The target is an SseB N-terminal domain-containing protein from Methanobrevibacter, possibly just one domain of it. The site is a surface where a helix lies beside strands and loops, mixing hydrophobic side chains with acidic ones.

Target sequence: MTLSDNKKLKKLLKSKSRVKIENNPNLFYKEFLKSTLFVPVIAINEDENLNDGDTLDLQIGFFDEENGDRNIYIFTDSNEMERADYKITSIAVNMKELSVILSQFDMDFDYIVINPYGPDSYKIDYDEFKSRTE

Starting nanobody: QVQLQESGGGLVQPGGSLTLSCAASGYISNIFVIGWFRQAPGKENEGVAAIFIKYGLKTYADSVKGRFTISRDNAKDTVYLRMNSLKPEDTAIYYCASGFYTDDLTDGYDYWGQGTQVTVSS

Predicted starting complex, target first:
């Protein structure tokens, strides 16, 4: 799957655009929900014998913050992922479809954080994200 | 429009293994997710494992992580649940279910199989 560079979304996330999207969140969500972004994954079947043609079982990676929040980190591009001081394994996921995927987990999430290691990091309340995809 | 048929249930001793199969037929081109659910007597239906076809992502209930594995046969429209290290509390009717891509992207499962009994008892 070829990932778009998400240029329009990144422009909306710049600090000079924050007042605009805070005053009109629909502008942000219109662009965000059609976007395909990098979502961290972890392998969950490394103990299994893999045959040729088999794939690793992948699960969405969650980030538990020191304050007790459970967040989903997502990234607009590889440059944002490279800001981390560790290697991020990811897949490209459409954001409306991510909402459906996350709803299958029996756990609470606090925030979706776009580009968490970058200067234009943006936090989305998980309950608001869910309400925008219903 | 989609039909799901479970098979592979049965009686097994604690610590044993079973593999359940879910065969999908009918109009299957838009399946987004196939999941396994279980219902023990007197309890609510609970999700066990799911596979998101487009992404190859898998989810597991905490109670089965490390013991159960969901998989898909690429050549057939069949999803499997391999259950190892079975415990008496795994006793239930197991259902497979599917959800579809729609304009509204449902967060539910639209089609359900009839279920297969798994009993873990000495």
């Amino acid at each position: 799957m070829t990932l778009s560079d998400n240029k329009k979304l990144k422009k909306l996330l710049k600090s000079k655009s924050r007042v605009k999207i805070e005053n009109n969140p629909n502008l942000f969500y219109k662009e965000f929900l059609k976007s395909t972004l990098f979502v961290p994954v972890i392998a969950i079947n490394e103990d299994e014998n893999l045959n040729d043609g088999d794939t690793l079982d992948l699960q969405i990676g969650f980030f538990d913050e020191e304050n007790g929040d459970r967040n989903i980190y997502i990234f607009t591009d590889s440059n944002e992922m490279e800001r981390a001081d560790y290697k991020i394994t990811s897949i490209a996921v459409n954001m409306k479809e991510l909402s459906v995927i996350l709803s299958q987990f029996d756990m609470d999430f606090d925030y979706i954080v776009i580009n968490p290691y970058g200067p234009d990091s943006y936090k989305i309340d998980y309950d608001e994200f869910k309400s925008r995809t219903e | 429009q989609v039909q799901l048929q479970e098979s592979g249930g049965g009686l097994v001793q604690p610590g044993g293994s079973l593999t359940l199969s879910c065969a999908a037929s009918g109009y299957i081109s838009n399946i987004f997710v196939i999941g396994w659910f279980r219902q023990a007597p007197g309890k609510e239906n609970e999700g066990v494992a799911a596979i998101f076809i487009k992404y190859g992502l898998k989810t597991y209930a905490d109670s089965v992580k490390g013991r159960f594995t969901i998989s898909r046969d690429n050549a057939k429209d069949t999803v499997y649940l391999r259950m190892n290290s079975l415990k008496p509390e795994d006793t239930a009717i197991y259902y497979c279910a599917s959800g579809f891509y729609t304009d509204d992207l449902t967060d539910g499962y639209d089609y359900w199989g009839q279920g297969t009994q798994v009993t873990v008892s000495s």

Numbering is sequential along each chain, not by an antibody scheme. Every structure here is a prediction and every outcome is inferred from one; nothing has been measured.

At the start, the nanobody's CDR2 reaches across the target's Ile60, Ile91, Val93 and Ile101, flanked by salt bridges to the target's Asp57 and Glu97. CDR1 and CDR3 meet the helix that carries Glu97.

The first design, K58Q, ranks far worse than the start. The binder's Lys58, in CDR2, forms a salt bridge with the target's Asp57 and a backbone hydrogen bond with its Leu58. Glutamine could keep the backbone bond but has no charge, so the missing ion pair is the likely problem, though the variant has no reliable pose to inspect.

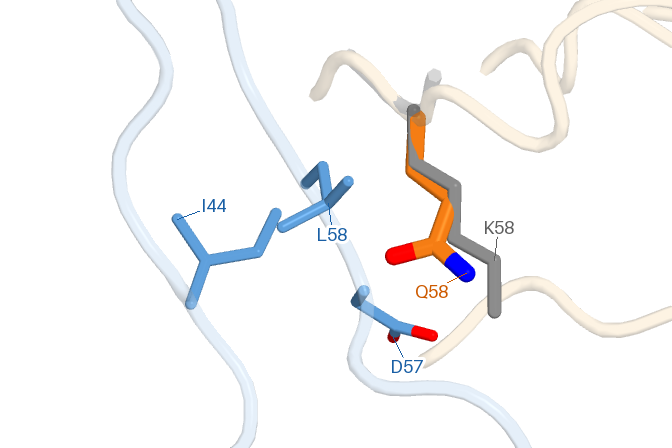
K58Q overlaid on the earlier pose near the target's Ile44, Asp57 and Leu58, with the old side chain gray, the new one orange and target residues blue. Only one of the repeated predictions is pictured each time, with dashes for its possible hydrogen bonds; the text counts only contacts that most of the models share.

F32H with D107R is predicted to weaken binding greatly. The binder's Phe32, in CDR1, rests on the target's Glu97 and Val100, while its Asp107, in CDR3, only grazes the target's Gln104. Histidine is more polar than phenylalanine and arginine reverses a charge, but with the placement uncertain, neither can be singled out.

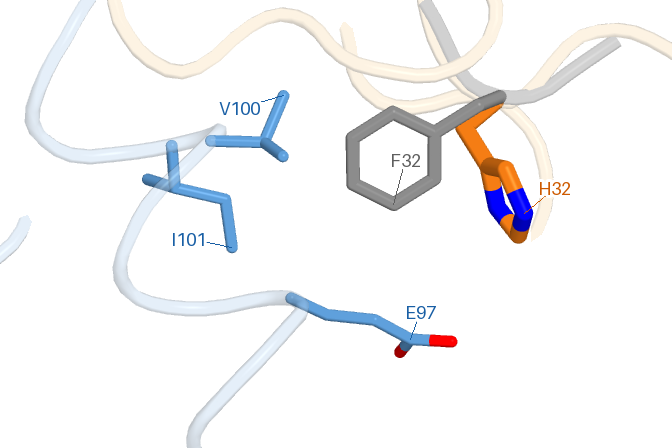
F32H overlaid on the earlier pose, with the target's Glu97, Val100 and Ile101.

L57I and T59G together score above the start and become the running best. The binder's Ile57 keeps the leucine's hydrophobic contacts with the target's Ile60, Ile91 and Ile101, but leaves its Leu58 and Gln59. Glycine gives up most of the threonine's contact with the target's Phe105. The pose shifts, bringing the binder's Ala50 against Phe105 and letting its Lys58 hydrogen-bond to the target's Thr55. That reseating may explain the gain, and either change could drive it.

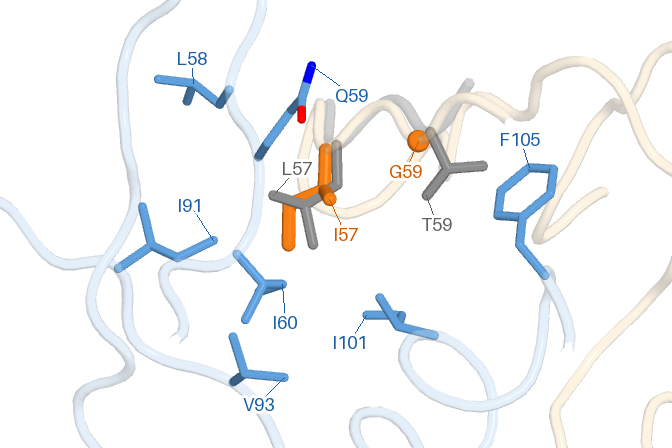
L57I and T59G among the target's Ile60, Ile91, Ile101 and Phe105.

Combining F32V, K54L and Y55W ranks far below the running best, with no dependable pose. The binder's Tyr55 lies on the target's Ile91, Val93 and Ile101 and hydrogen-bonds to Glu97 and the Asn94 backbone; tryptophan is bulkier and lacks its hydroxyl. Leucine cannot replace the salt bridge from the binder's Lys54 to Glu97, and valine has less reach than Phe32. Any of these could matter.

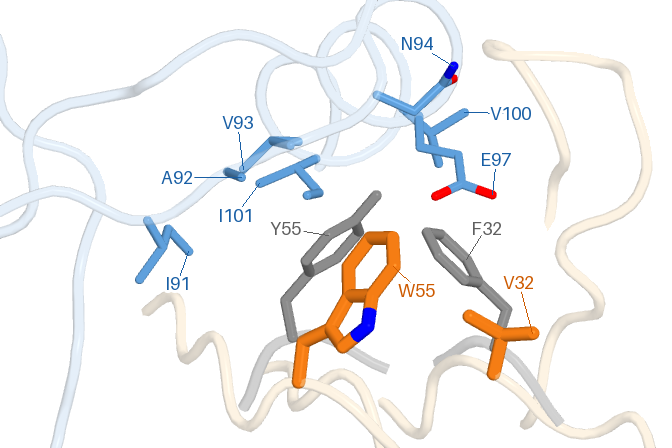
Y55W and F32V overlaid on the earlier pose, near the target's Ile91, Asn94, Glu97 and Val100.

G59D with Y109H is predicted to be very damaging. Aspartate would put a charge beside the target's hydrophobic Phe105, and the shorter histidine may miss the hydrogen bond that the binder's Tyr109, in CDR3, makes to the target's Gln104. Both explanations are tentative, since the complex cannot be modelled with confidence.

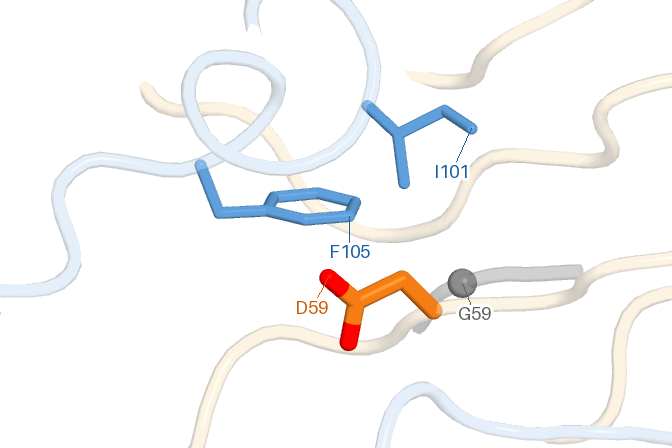
G59D beside the target's Ile101 and Phe105.

T102P is predicted to be tolerated, ranking about level with the running best, and is not kept. Neither threonine nor proline at this CDR3 position touches the target consistently. The bond from the binder's Lys58 to the target's Thr55 disappears, which suggests it is dispensable.

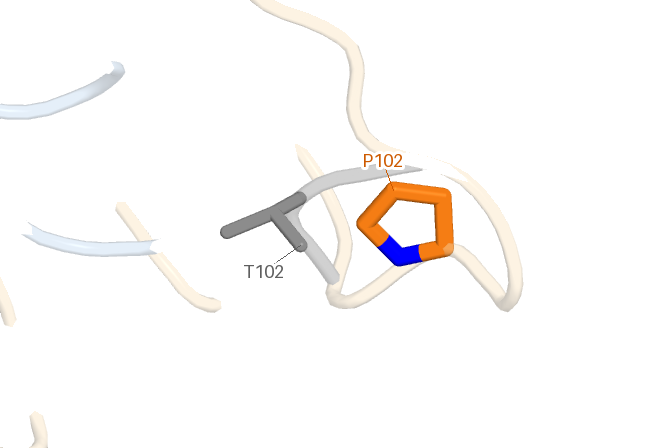
T102P with the old binder overlaid on the new pose and no target residue close enough to draw.

The design with F32L and K54R ranks worse. The binder's Leu32 still meets the target's Glu97 but loses Val100, and Arg54, although positive, does not hold lysine's salt bridge. The binder's Phe52 picks up Val100 and its Gly56 gains a backbone bond to the target's Leu58, but hydrogen bonds to the target's Thr55 and Asp57 go. Charge alone seems insufficient at binder position 54, though the leucine may share the blame.

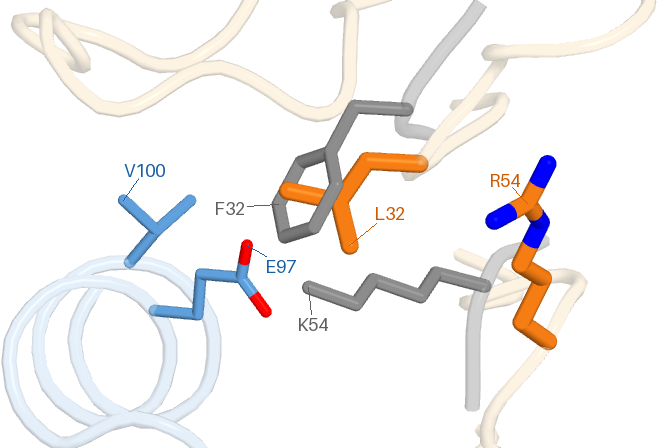
F32L and K54R with the target's Glu97 and Val100.

K54N, T102K and T106R together score far below the running best. The binder's Asn54 loses the salt bridge to the target's Glu97, and the new basic residues in CDR3, like the threonines they replace, find no steady partner. The binder's Leu105 gains contact with the target's Lys96, while the bonds to Thr55 and Asp57 again drop out. The salt bridge is the obvious suspect, but this design does not isolate it.

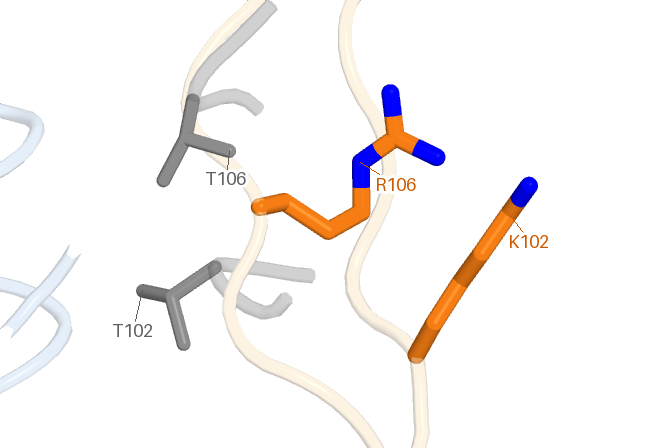
T106R and T102K with the old binder overlaid on the new pose and no target residue within drawing range.

F32Y with Y101P is predicted to diminish binding sharply. The binder's Tyr32 keeps the target's Glu97 but loses Val100, perhaps because the hydroxyl is awkward to accommodate. Proline removes the light touch of the binder's Tyr101 on Glu97 and may also constrain CDR3. The pose moves, shedding the hydrogen bonds to the target's Thr55 and Asp57.

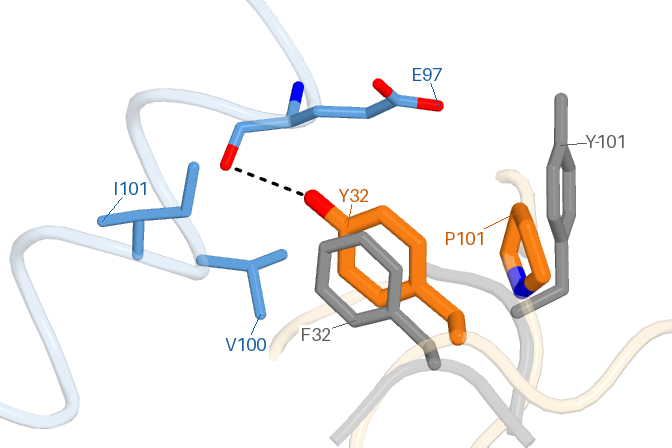
F32Y and Y101P near the target's Glu97, Val100 and Ile101.

Pairing I57T with T102Y ranks much worse and yields no trustworthy pose. Threonine keeps isoleucine's branching but brings a hydroxyl to the target's Ile60, Ile91 and Ile101, plausibly a poor match for so greasy a patch. The binder's Thr102 has no steady contact to lose, though a bulky tyrosine there could cause trouble of its own.

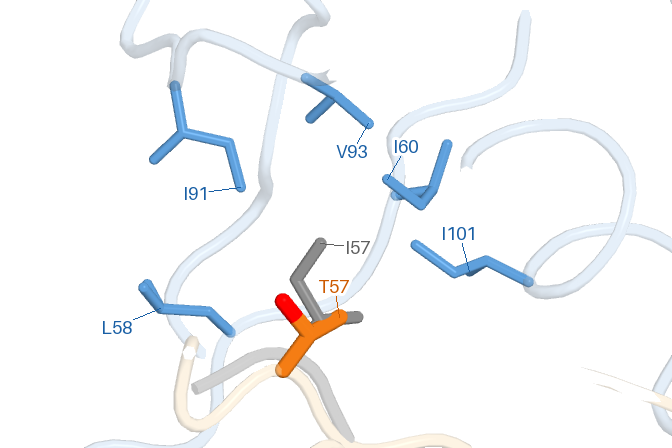
I57T overlaid on the earlier pose, among the target's Ile60, Ile91 and Ile101.

T106R alone scores about the same as the running best and is not carried forward. Neither side chain engages the target, so this change probably contributed little to the earlier drop with K54N and T102K.

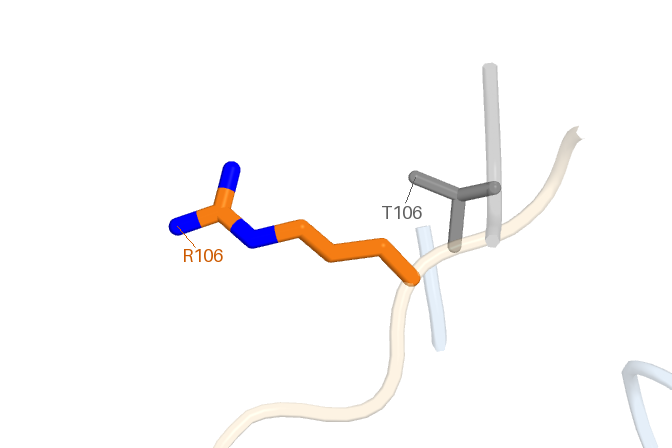
T106R with the old binder overlaid on the new pose and no target residue near enough to show.

Y109F is predicted to weaken binding. The binder's ring still lies against the target's Gln104, but without the hydroxyl it cannot hydrogen-bond to it, and the bond to the target's Thr55 also lapses. The polar tip of tyrosine appears to supply something that packing cannot.

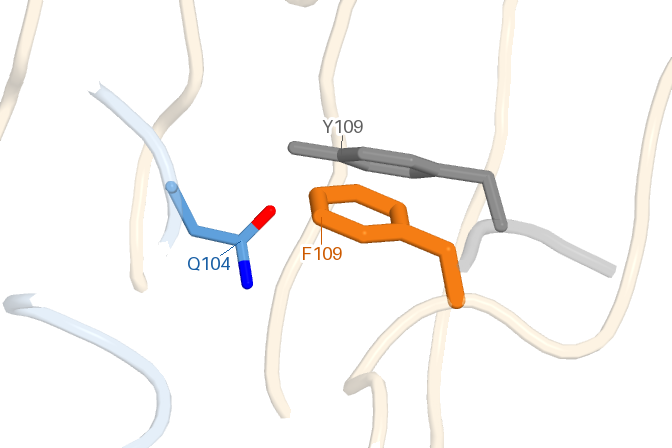
Y109F beside the target's Gln104.

On its own, K54N ranks far worse. Short and neutral, the binder's Asn54 no longer engages the target's Glu97; the pose shifts, and the binder's Tyr60 loses its hydrogen bond to the target's Asp57. This suggests that the lysine's salt bridge helps to position the whole nanobody.

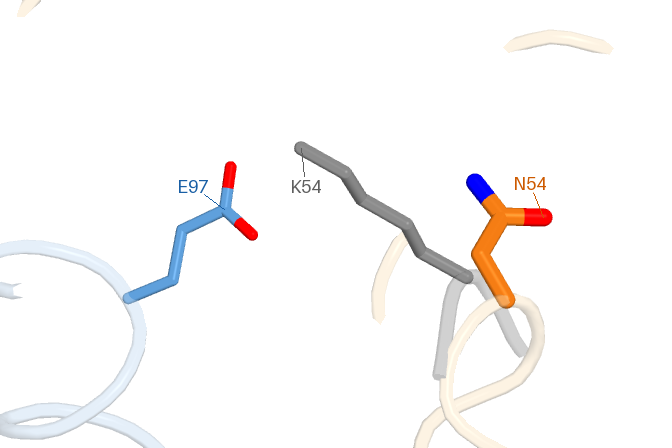
K54N beside the target's Glu97.

G59T, T102P and D103S are together predicted to boost binding, and this design becomes the running best. Restored at binder position 59, threonine now nestles against the target's Gln104, Phe105 and Met107, where glycine offered almost nothing. The binder's Pro102 still has no steady contact, and Ser103 gives up the aspartate's faint one with the target's Lys96. The threonine's packing is the most visible explanation, but it is not tested alone.

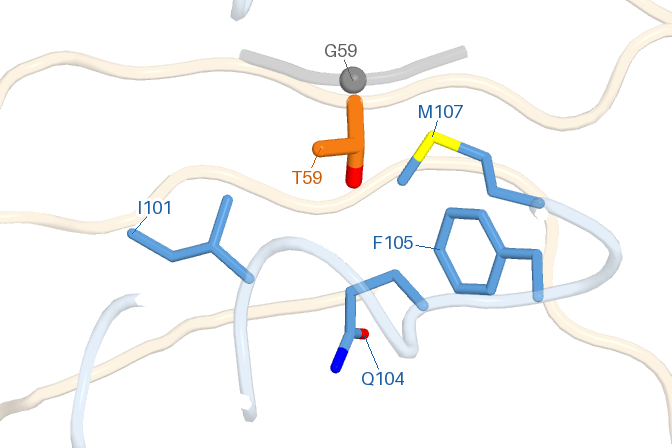
G59T with the target's Ile101, Gln104, Phe105 and Met107.

L105G scores above that design and is kept. The binder's Leu105, in CDR3, sits on the target's Val100 at this stage, and glycine forfeits that contact. However, the binder's Pro102 now settles onto the target's Glu97 and Val100. Removing the bulky side chain and freeing the backbone probably lets the loop bring proline to the helix.

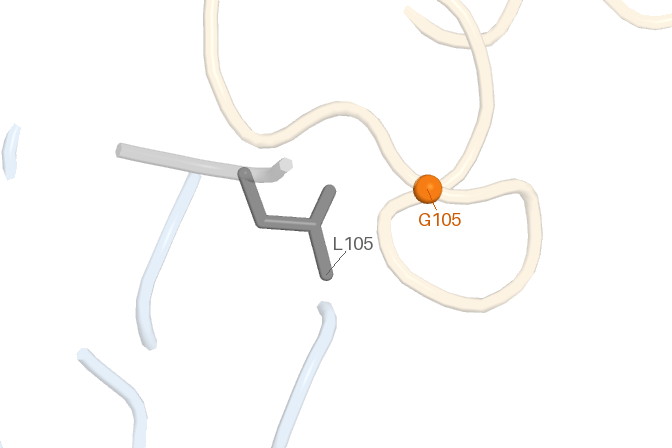
L105G with the old binder overlaid on the new pose and no target residue close enough to draw.

This design is the overall best, carrying L57I, T102P, D103S and L105G relative to the start. It ranks far above the starting nanobody, and its interface is predicted with confidence.

Final nanobody: QVQLQESGGGLVQPGGSLTLSCAASGYISNIFVIGWFRQAPGKENEGVAAIFIKYGIKTYADSVKGRFTISRDNAKDTVYLRMNSLKPEDTAIYYCASGFYPSDGTDGYDYWGQGTQVTVSS

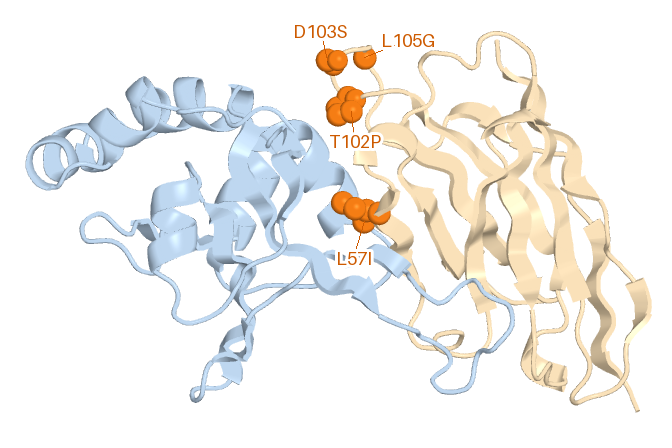
The final complex, with the target pale blue, the binder pale orange and side chains that differ from the start as orange spheres.

For this target, the predictions favor a hydrophobic CDR2 core held between lysines. The binder's Ile57 and Tyr55 cover the patch around the target's Ile91 and Ile101, with the tyrosine also hydrogen-bonding, while its Lys54 and Lys58 pair with the target's Glu97 and Asp57. The target's Val100 and Ile101 suit the binder's Phe32 and Phe52, and its Phe105 is met by the binder's Phe37, Ala50 and Thr59. In CDR3, the predictions favor Tyr109 with its hydroxyl for the target's Gln104, and Pro102 accompanied by Gly105.

The clearest things to avoid are neutral amides in place of either lysine and loss of the Tyr109 hydroxyl. Replacing the binder's Phe32 or Tyr55, using arginine at 54, or adding polarity at 57 or charge at 59 also looks unfavorable, although those changes are seen only in combination.